Sequence changes in an antibody Fv against a winged helix-turn-helix regulator

The target was a winged helix-turn-helix transcriptional regulator from Nonomuraea: MDIDPDGIRAPYLQLADTLRARIETGEFPPGRKVPSQTQLEEESGLSRNTVKKALDVLKSEGLLITAPGRGLFVTGPDNTSPT

The starting Fv, numbered sequentially along each chain: VH: EVQLVQSGPELKKPGASVKVSCKASGYTFTLYAMNWVRQAPGQGLEWMGWINAMFDEPTYADDFKGRFVFSLDTSVSTAYLQISSLKAEDTAVYYCERQYPPDNWGQGTLVTVSS VL: DIQVTQSPSSLSASVGDRVTITCITSTDIVSVFNWYQQKPGKVPKLLISGATTLQPGVPSRFSGSGSGTDFTLTISSLQPEDVATYYCLQKPPDGWTFGQGTKVEIK

Co-folded model of the target and the binder:
């Protein structure tokens, strides 16, 4: 993960940007889970609170949906939308 | 092209029920969430809640827990808003809106409740 | 309990004027902040997403700023076609809250 903790953009926003880009490139297809909060902590080296904030950004956008007891799932970005 | 086409205007008496439909096309319906937004005449926009078409799971804003029911028919890519025990204050335009990416609105459905 | 206070409720300005609309939220929570334009009888149109991101096809005279609890929509030079009601929207993960709206008119 390429997060700059000293940059102007807050680390949780940078993580959210990275995850959004990974979803948009198809690493996590629509209807599939994203990595857990614990896995993202390990991948990024960021605190639990920072990772939670990043996930909350993507949930707020509607890109991620909570399935209670099952995790966070990608909504389907329309493959025709980014072009 | 993404399109959300809503059912036509409704005129109802207090105590009746109404079911507004929102038919989606141009995308895979079950991979998205759908918002419902209310706008009473001359008033602002009010978020009612959303339904997750992936899991058929509604979430309601506090003021809309009760008489308002969101549902789906995935075989026809359609979301529904049902309002029971209609009151005069339910008179409004009701919009569906695909949650992500934003700015995909249905045209609105006017529901008028009068004696 | 999230509240969004939008001000002013209405304004009247001349063509070419700089117009500023402000939304203040009751809590500083993780959320997405959007601005919408709505003309009478029309659906809302998204202008600004994520507080600052101008949407495709929206004129560059529109801009958004702010963070935390204070957010601003600016129209740098008001045009006749900008007559509309403007709404802010705070989108935390658990629900949405619209501002009350600002009706913008030409003098």
């Amino acid at each position: 993960m390429d997060i700059d903790p000293d940059g102007i953009r807050a680390p949780y926003l940078q993580l959210a940007d990275t995850l959004r880009a990974r979803i948009e490139t198809g690493e996590f297809p629509p209807g599939r889970k994203v990595p857990s909060q614990t896995q993202l902590e390990e991948e990024s080296g960021l605190s639990r609170n920072t990772v939670k904030k990043a996930l909350d950004v993507l949930k707020s956008e509607g890109l991620l949906i909570t399935a209670p007891g099952r995790g966070l799932f990608v909504t389907g970005p329309d493959n025709t939308s980014p072009t | 092209e993404v399109q959300l086409v809503q059912s036509g205007p409704e005129l109802k008496k207090p105590g009746a029920s109404v079911k507004v439909s929102c038919k989606a096309s141009g995308y895979t319906f079950t991979l998205y969430a759908m918002n419902w937004v209310r706008q009473a005449p001359g008033q602002g926009l009010e978020w009612m809640g959303w339904i997750n078409a992936m899991f058929d799971e509604p979430t309601y804003a506090d003021d809309f827990k009760g008489r308002f029911v969101f549902s789906l028919d995935t075989s026809v890519s359609t979301a529904y808003l049902q309002i029971s025990s209609l009151k005069a204050e339910d008179t409004a335009v009701y919009y569906c809106e695909r949650q992500y990416p934003p700015d995909n609105w249905g045209q609105g459905t006017l529901v008028t409740v009068s004696s | 309990d999230i509240q969004v206070t939008q001000s002013p409720s209405s304004l009247s300005a001349s063509v070419g004027d700089r117009v500023t609309i402000t939304c203040i939220t009751s809590t500083d929570i993780v959320s997405v902040f959007n601005w919408y334009q709505q003309k009478p009888g029309k659906v809302p149109k998204l202008l600004i997403s994520g507080a600052t991101t101008l949407q495709p096809g929206v004129p560059s005279r529109f801009s958004g700023s702010g963070s935390g609890t204070d957010f601003t929509l600016t129209i740098s030079s008001l045009q006749p076609e900008d007559v509309a009601t403007y709404y802010c929207l705070q989108k935390p993960p658990d629900g949405w809250t619209f501002g009350q709206g600002t009706k913008v008119e030409i003098k």

All structures and outcomes here were predicted by computer, and none has been tested experimentally.

The first variant combined heavy-chain Tyr27→Phe and Ala33→Gln, whose original side chains only grazed target Asp78 and Ile65, respectively. It came out ahead in the prediction, and both swaps were kept. Gln33 rested against Ile65, while Phe27 merely brushed Asp78 and Thr80. The longer glutamine may have filled a gap, though neither swap was tested alone.

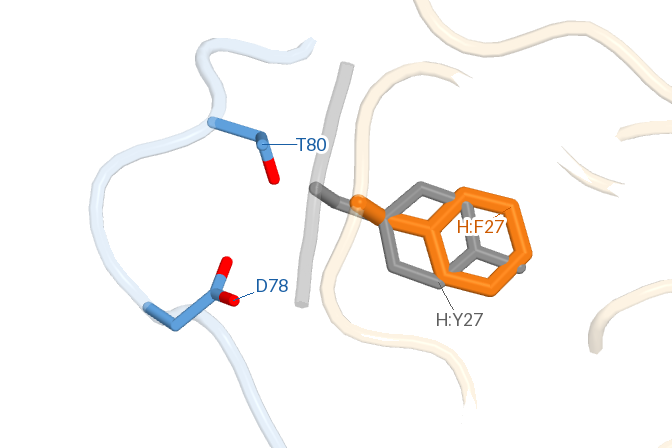
Heavy-chain Tyr27→Phe near target Asp78 and Thr80, with the old side chain gray, the new one orange and the target's residues blue. Dashes in these pictures mark polar contacts in a single prediction; a bond that most other predictions lack is treated as absent in the text.

Next came heavy-chain Leu31→Ser and light-chain Pro93→Ile. The leucine lay against target Pro30 and Asp78, and the proline against Asp56 and Lys59. The predicted effect was negative. Ser31 kept a backbone hydrogen bond to target Gly76 but lost the leucine's packing, while Ile93 retained the proline's contacts. Serine was perhaps too small to cover Pro30.

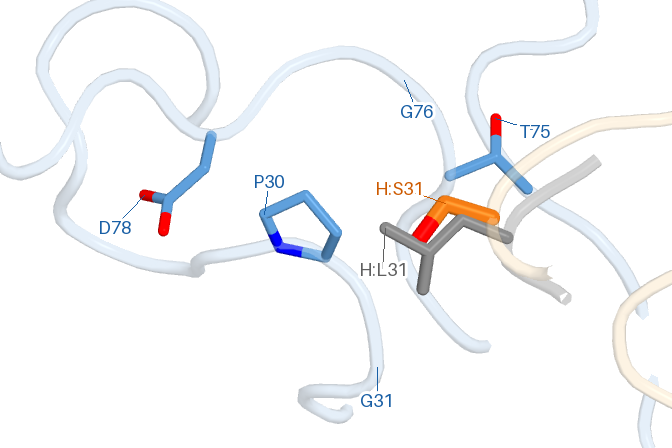
Heavy-chain Leu31→Ser near target Pro30, Gly76 and Asp78.

Heavy-chain Glu57→Phe was paired with light-chain Pro92→Asn. The glutamate leaned on target Pro68, and the proline skimmed Ser60. The prediction hardly moved, and neither swap was adopted. Each new residue repeated its predecessor's contact, suggesting that the acid at 57 was dispensable.

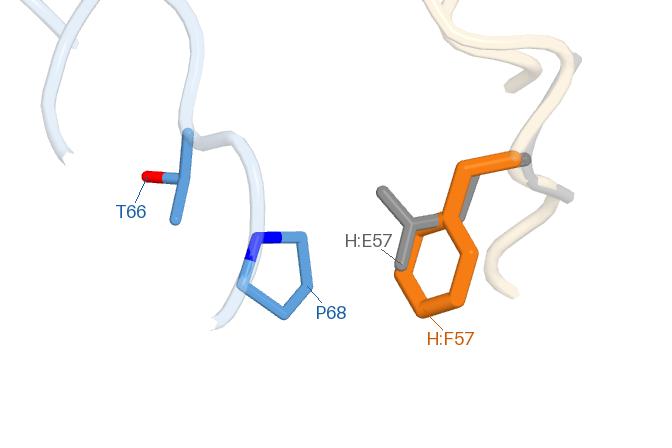
Heavy-chain Glu57→Phe near target Thr66 and Pro68.

Heavy-chain Leu31→Asp and Tyr100→Glu replaced the leucine on target Pro30 and Asp78 and a tyrosine spanning Gly62, Leu63, Gly76 and Pro77. This variant fell far behind in the prediction. The Fv had no reliable placement on the target. Putting acids on largely nonpolar surface, near target Asp78 and Glu61, plausibly cost packing and added repulsion.

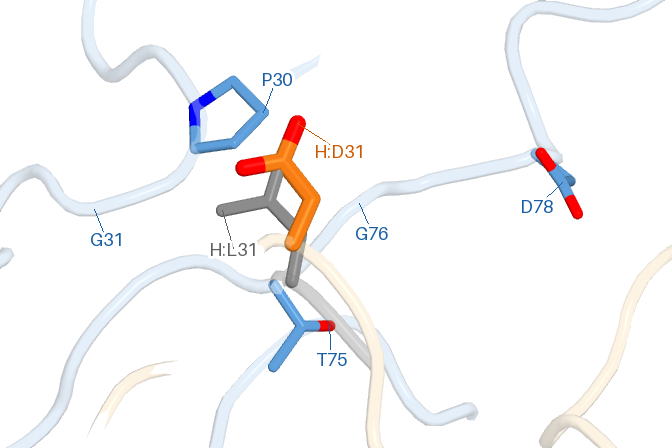
Heavy-chain Leu31→Asp near target Pro30, Gly76 and Asp78.

Another variant joined heavy-chain Thr28→Asn to light-chain Pro92→Asn. Thr28 hydrogen-bonded to target Asp78, and Pro92 lay at the edge of Ser60. By the score it was level with the best design so far, which stayed in place. Asn28 made no lasting contact, so the threonine's bonds were perhaps minor, or offset by small gains elsewhere.

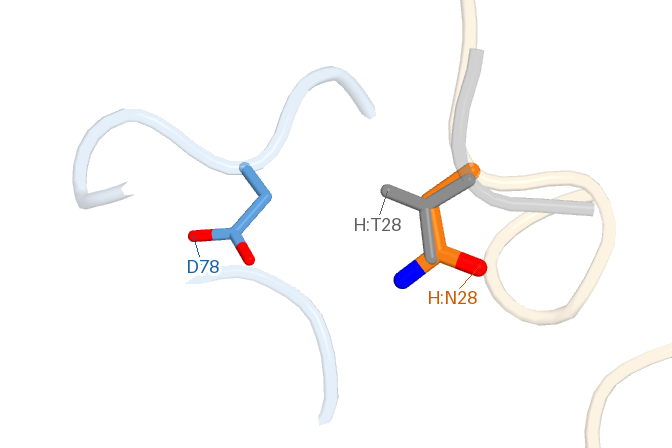
Heavy-chain Thr28→Asn near target Asp78.

Heavy-chain Tyr32→Pro changed a ring that sat on target Gly76. The predicted effect was strongly negative. No dependable binding arrangement emerged. Proline has little reach, lacks a backbone NH and restricts the chain, so it may have distorted the first heavy-chain binding loop.

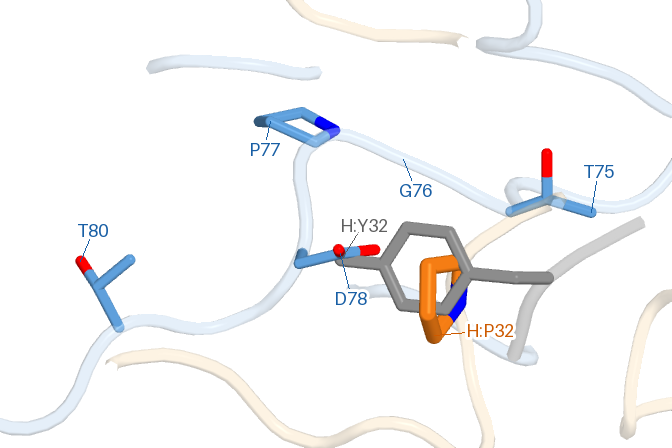
Heavy-chain Tyr32→Pro near target Thr75, Gly76, Pro77 and Asp78.

Heavy-chain Glu57→His came with light-chain Ser31→Leu. The glutamate touched target Pro68, and the serine only just reached Ser60. The variant was predicted to bind more weakly. His57 had no stable partner. Light-chain Leu31 met target Tyr12, Lys53, Asp56 and Val57, but neighbouring Val30 lost Lys53 and Asp56, so the leucine may have displaced useful packing.

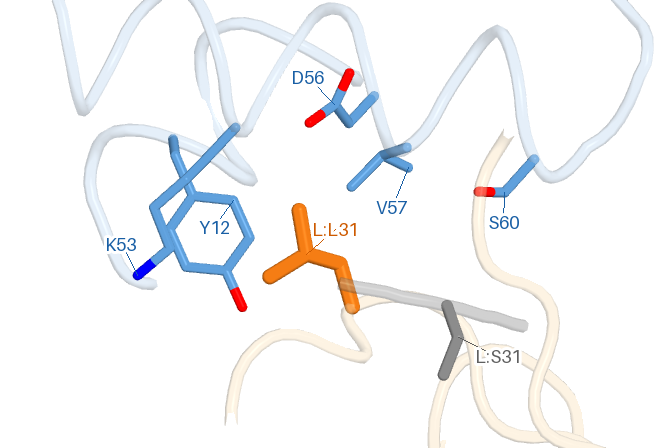
Light-chain Ser31→Leu near target Tyr12, Lys53, Asp56 and Val57.

Heavy-chain Met54→Asn and Phe55→Val altered adjacent residues in the second binding loop. The methionine covered target Gly31, Ile65 and Phe73, and the phenylalanine covered Ile65, Ala67, Arg70 and Phe73. The pair was greatly inferior by the score. The complex could not be modelled with confidence, probably because a polar amide and a short valine left this hydrophobic strand surface poorly covered.

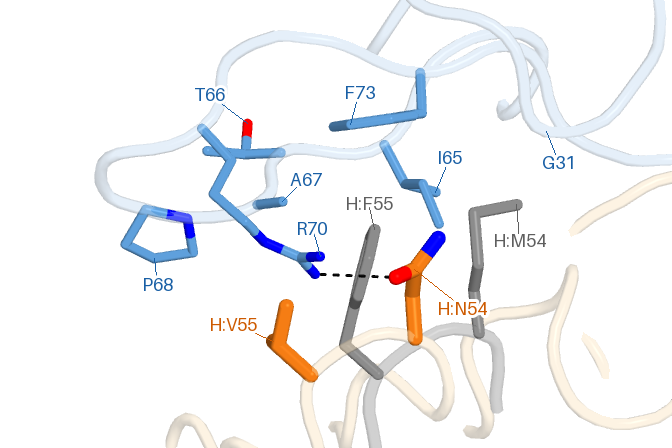
Heavy-chain Met54→Asn and Phe55→Val near target Ile65, Ala67, Arg70 and Phe73.

Heavy-chain Leu31→Ile and Tyr100→Ile revisited the residues lying on target Pro30 and around Leu63 and Gly76. The design came out far behind in the prediction. Its position on the target was uncertain. Hydrophobicity alone apparently did not suffice: isoleucine branches close to the backbone and lacks tyrosine's reach, though either swap could have been responsible.

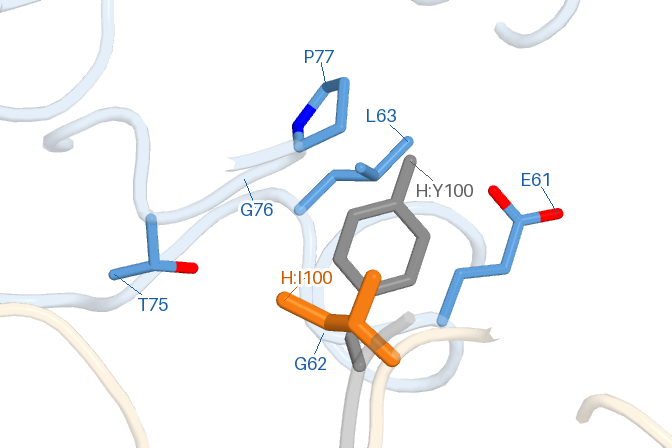
Heavy-chain Tyr100→Ile near target Gly62, Leu63, Gly76 and Pro77.

Heavy-chain Leu31→Tyr was then tried alone, at the site touching target Pro30, Gly76 and Asp78. The predicted effect was negligible, and leucine stayed. Tyr31 preserved the Pro30 packing and the backbone bond to Gly76, suggesting that a large ring could do the same job.

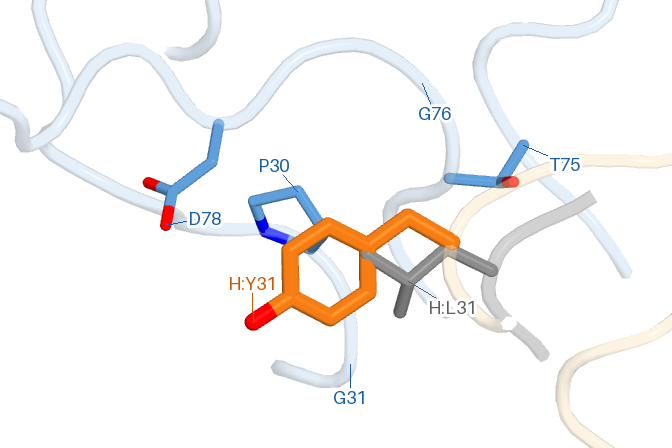
Heavy-chain Leu31→Tyr near target Pro30, Gly76 and Asp78.

Heavy-chain Tyr32→Arg put a positive charge in place of the ring on target Gly76. This variant was predicted to bind more tightly and became the best design so far. Arg32 hydrogen-bonded to the backbone of target Thr75 and formed a salt bridge with Asp78, as did heavy-chain Arg98. Pairing with that acidic loop residue likely explained the gain.

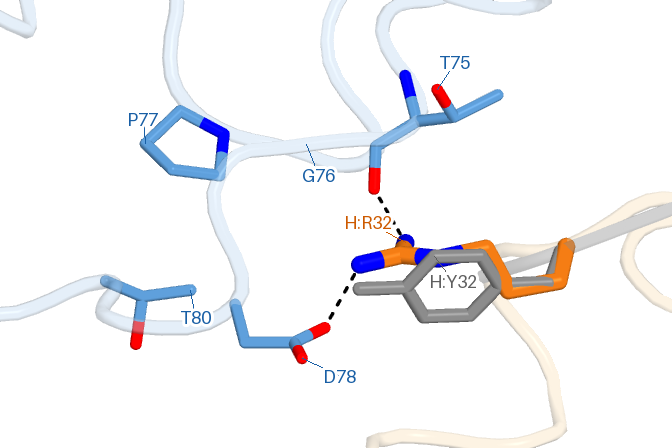
Heavy-chain Tyr32→Arg near target Thr75, Gly76 and Asp78.

Heavy-chain Arg32→Tyr, together with light-chain Pro92→Asn, exchanged the arginine bound to target Thr75 and Asp78 and the proline bordering Ser60. It was inferior by the score, so Arg32 remained. Tyr32 settled back on Gly76, and the salt bridges to Asp78 disappeared. That was the likelier cause, since Asn92 had appeared in neutral variants, although light-chain Val30 also lost packing.

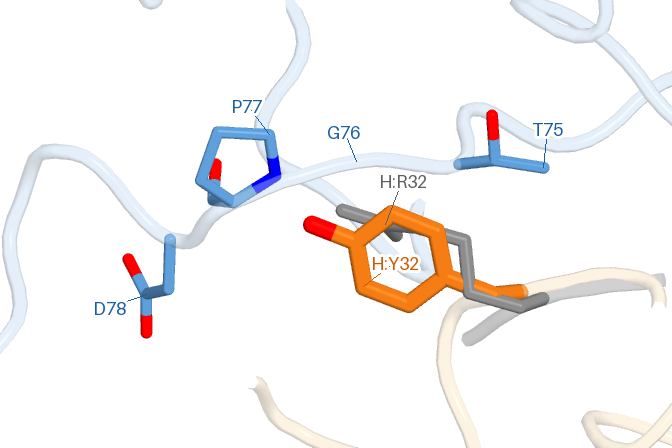
Heavy-chain Arg32→Tyr near target Thr75, Gly76 and Asp78.

Heavy-chain Arg32→Phe changed the same partner of Thr75 and Asp78, this time alongside light-chain Lys91→Ile, where the backbone hydrogen-bonded to target Ser60. The predicted effect was positive, and both swaps were carried forward. Phe32 lay across target Gly76 and Pro77, while Ile91 kept the backbone bond and added packing on Ser60. Closer nonpolar fit may have outweighed the lost salt bridges, but the credit could not be divided.

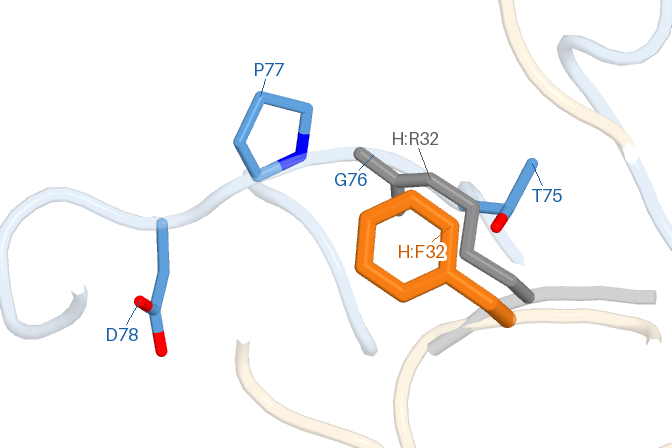
Heavy-chain Arg32→Phe near target Gly76, Pro77 and Asp78.

Heavy-chain Tyr100→Arg replaced a ring now resting on target Thr75, Gly76 and Pro77. The prediction showed essentially no difference, and tyrosine was retained. Arg100 reached target Gly62 and hydrogen-bonded to Thr75 and the Gly76 backbone. Its length and polar tip seemed to compensate for the ring.

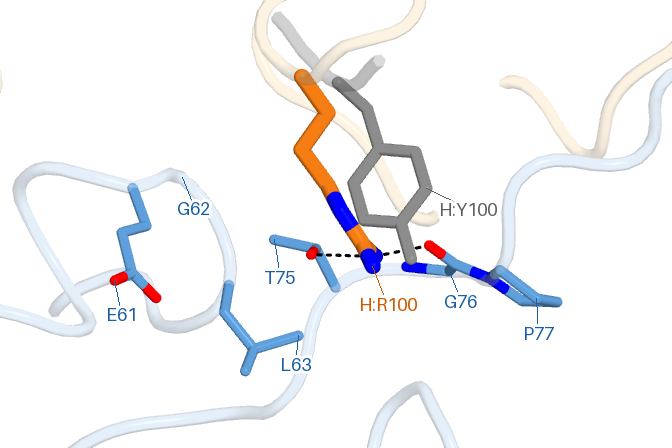
Heavy-chain Tyr100→Arg near target Gly62, Thr75 and Gly76.

Light-chain Val30→Tyr enlarged a residue nestled against Lys53, Asp56 and Val57 on a target helix. Predicted binding was much weaker. Tyr30 held only Asp56, suggesting that the ring was too bulky to sit where valine had.

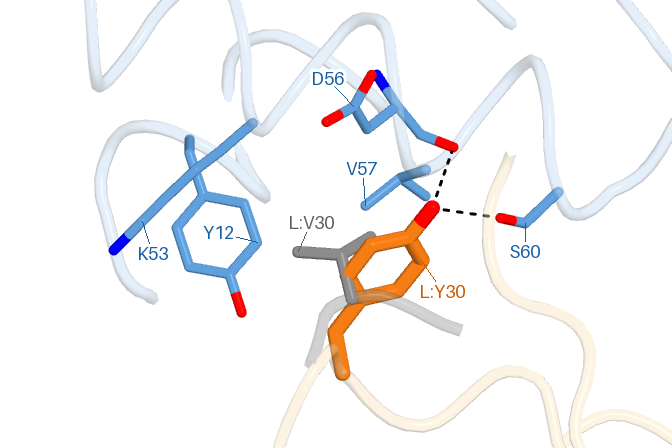
Light-chain Val30→Tyr near target Lys53, Asp56 and Val57.

Heavy-chain Phe32→Tyr was combined with heavy-chain Asn52→Ser. The phenylalanine lay on target Gly76 and Pro77, and the asparagine hydrogen-bonded to the Thr66 backbone. The variant was superior by the score, and both swaps were kept. Tyr32 stayed on Gly76 and hydrogen-bonded to the Pro77 backbone. Ser52 only brushed target Ile65, but heavy-chain Phe55 regained its packing there. The added hydroxyl, the room left by serine, or both may have helped.

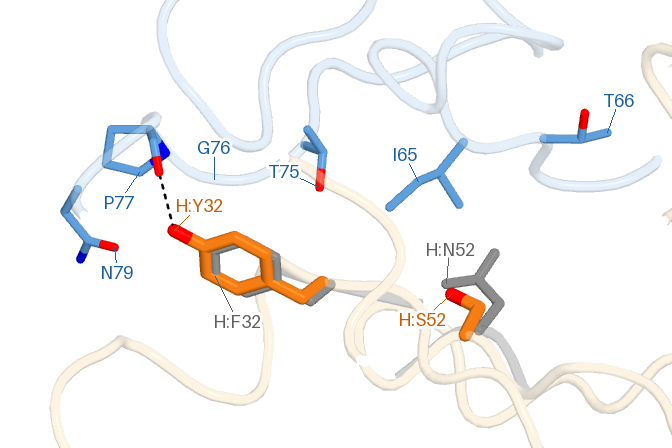
Heavy-chain Phe32→Tyr and Asn52→Ser near target Ile65, Thr66, Gly76 and Pro77.

That variant was the best overall, far ahead of the start in the prediction and with a confidently modelled interface. It carried heavy-chain Phe27, Gln33 and Ser52 and light-chain Ile91, with heavy-chain position 32 back at its original tyrosine: VH: EVQLVQSGPELKKPGASVKVSCKASGFTFTLYQMNWVRQAPGQGLEWMGWISAMFDEPTYADDFKGRFVFSLDTSVSTAYLQISSLKAEDTAVYYCERQYPPDNWGQGTLVTVSS VL: DIQVTQSPSSLSASVGDRVTITCITSTDIVSVFNWYQQKPGKVPKLLISGATTLQPGVPSRFSGSGSGTDFTLTISSLQPEDVATYYCLQIPPDGWTFGQGTKVEIK

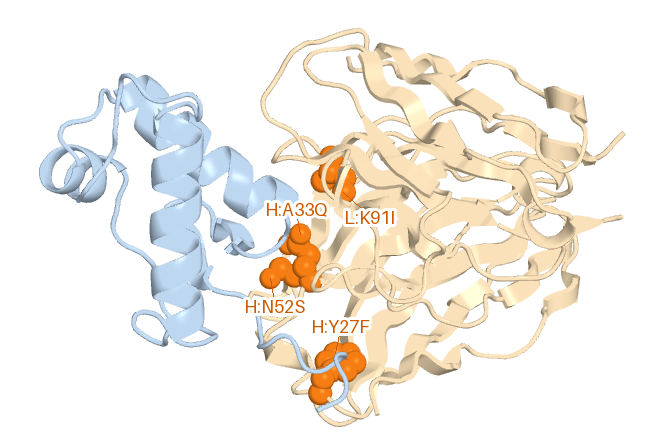
The whole final complex, with the target pale blue, the binder pale orange and side chains that differ from the start as orange spheres.

For this target, the predictions favored large hydrophobic residues at heavy-chain 54 and 55, covering the strand surface around target Ile65 and Phe73, with Gln33 and a small Ser52 alongside. Along the target loop from Thr75 to Asp78, they favored leucine or tyrosine at heavy-chain 31 and a long side chain, tyrosine or arginine, at 100. At heavy-chain 32, arginine beat tyrosine in a direct comparison, but aromatic rings featured in the stronger designs that also carried light-chain Ile91.

On the target helix from Lys53 to Glu61, the predictions favored compact nonpolar light-chain residues: Val30, Val32, Ile91 and Pro93. The clearest things to avoid were proline at heavy-chain 32 and a bulky ring at light-chain 30. Acids or isoleucines at heavy-chain 31 and 100, and smaller residues at 54 and 55, were also strongly disfavored, though they were tested only in pairs.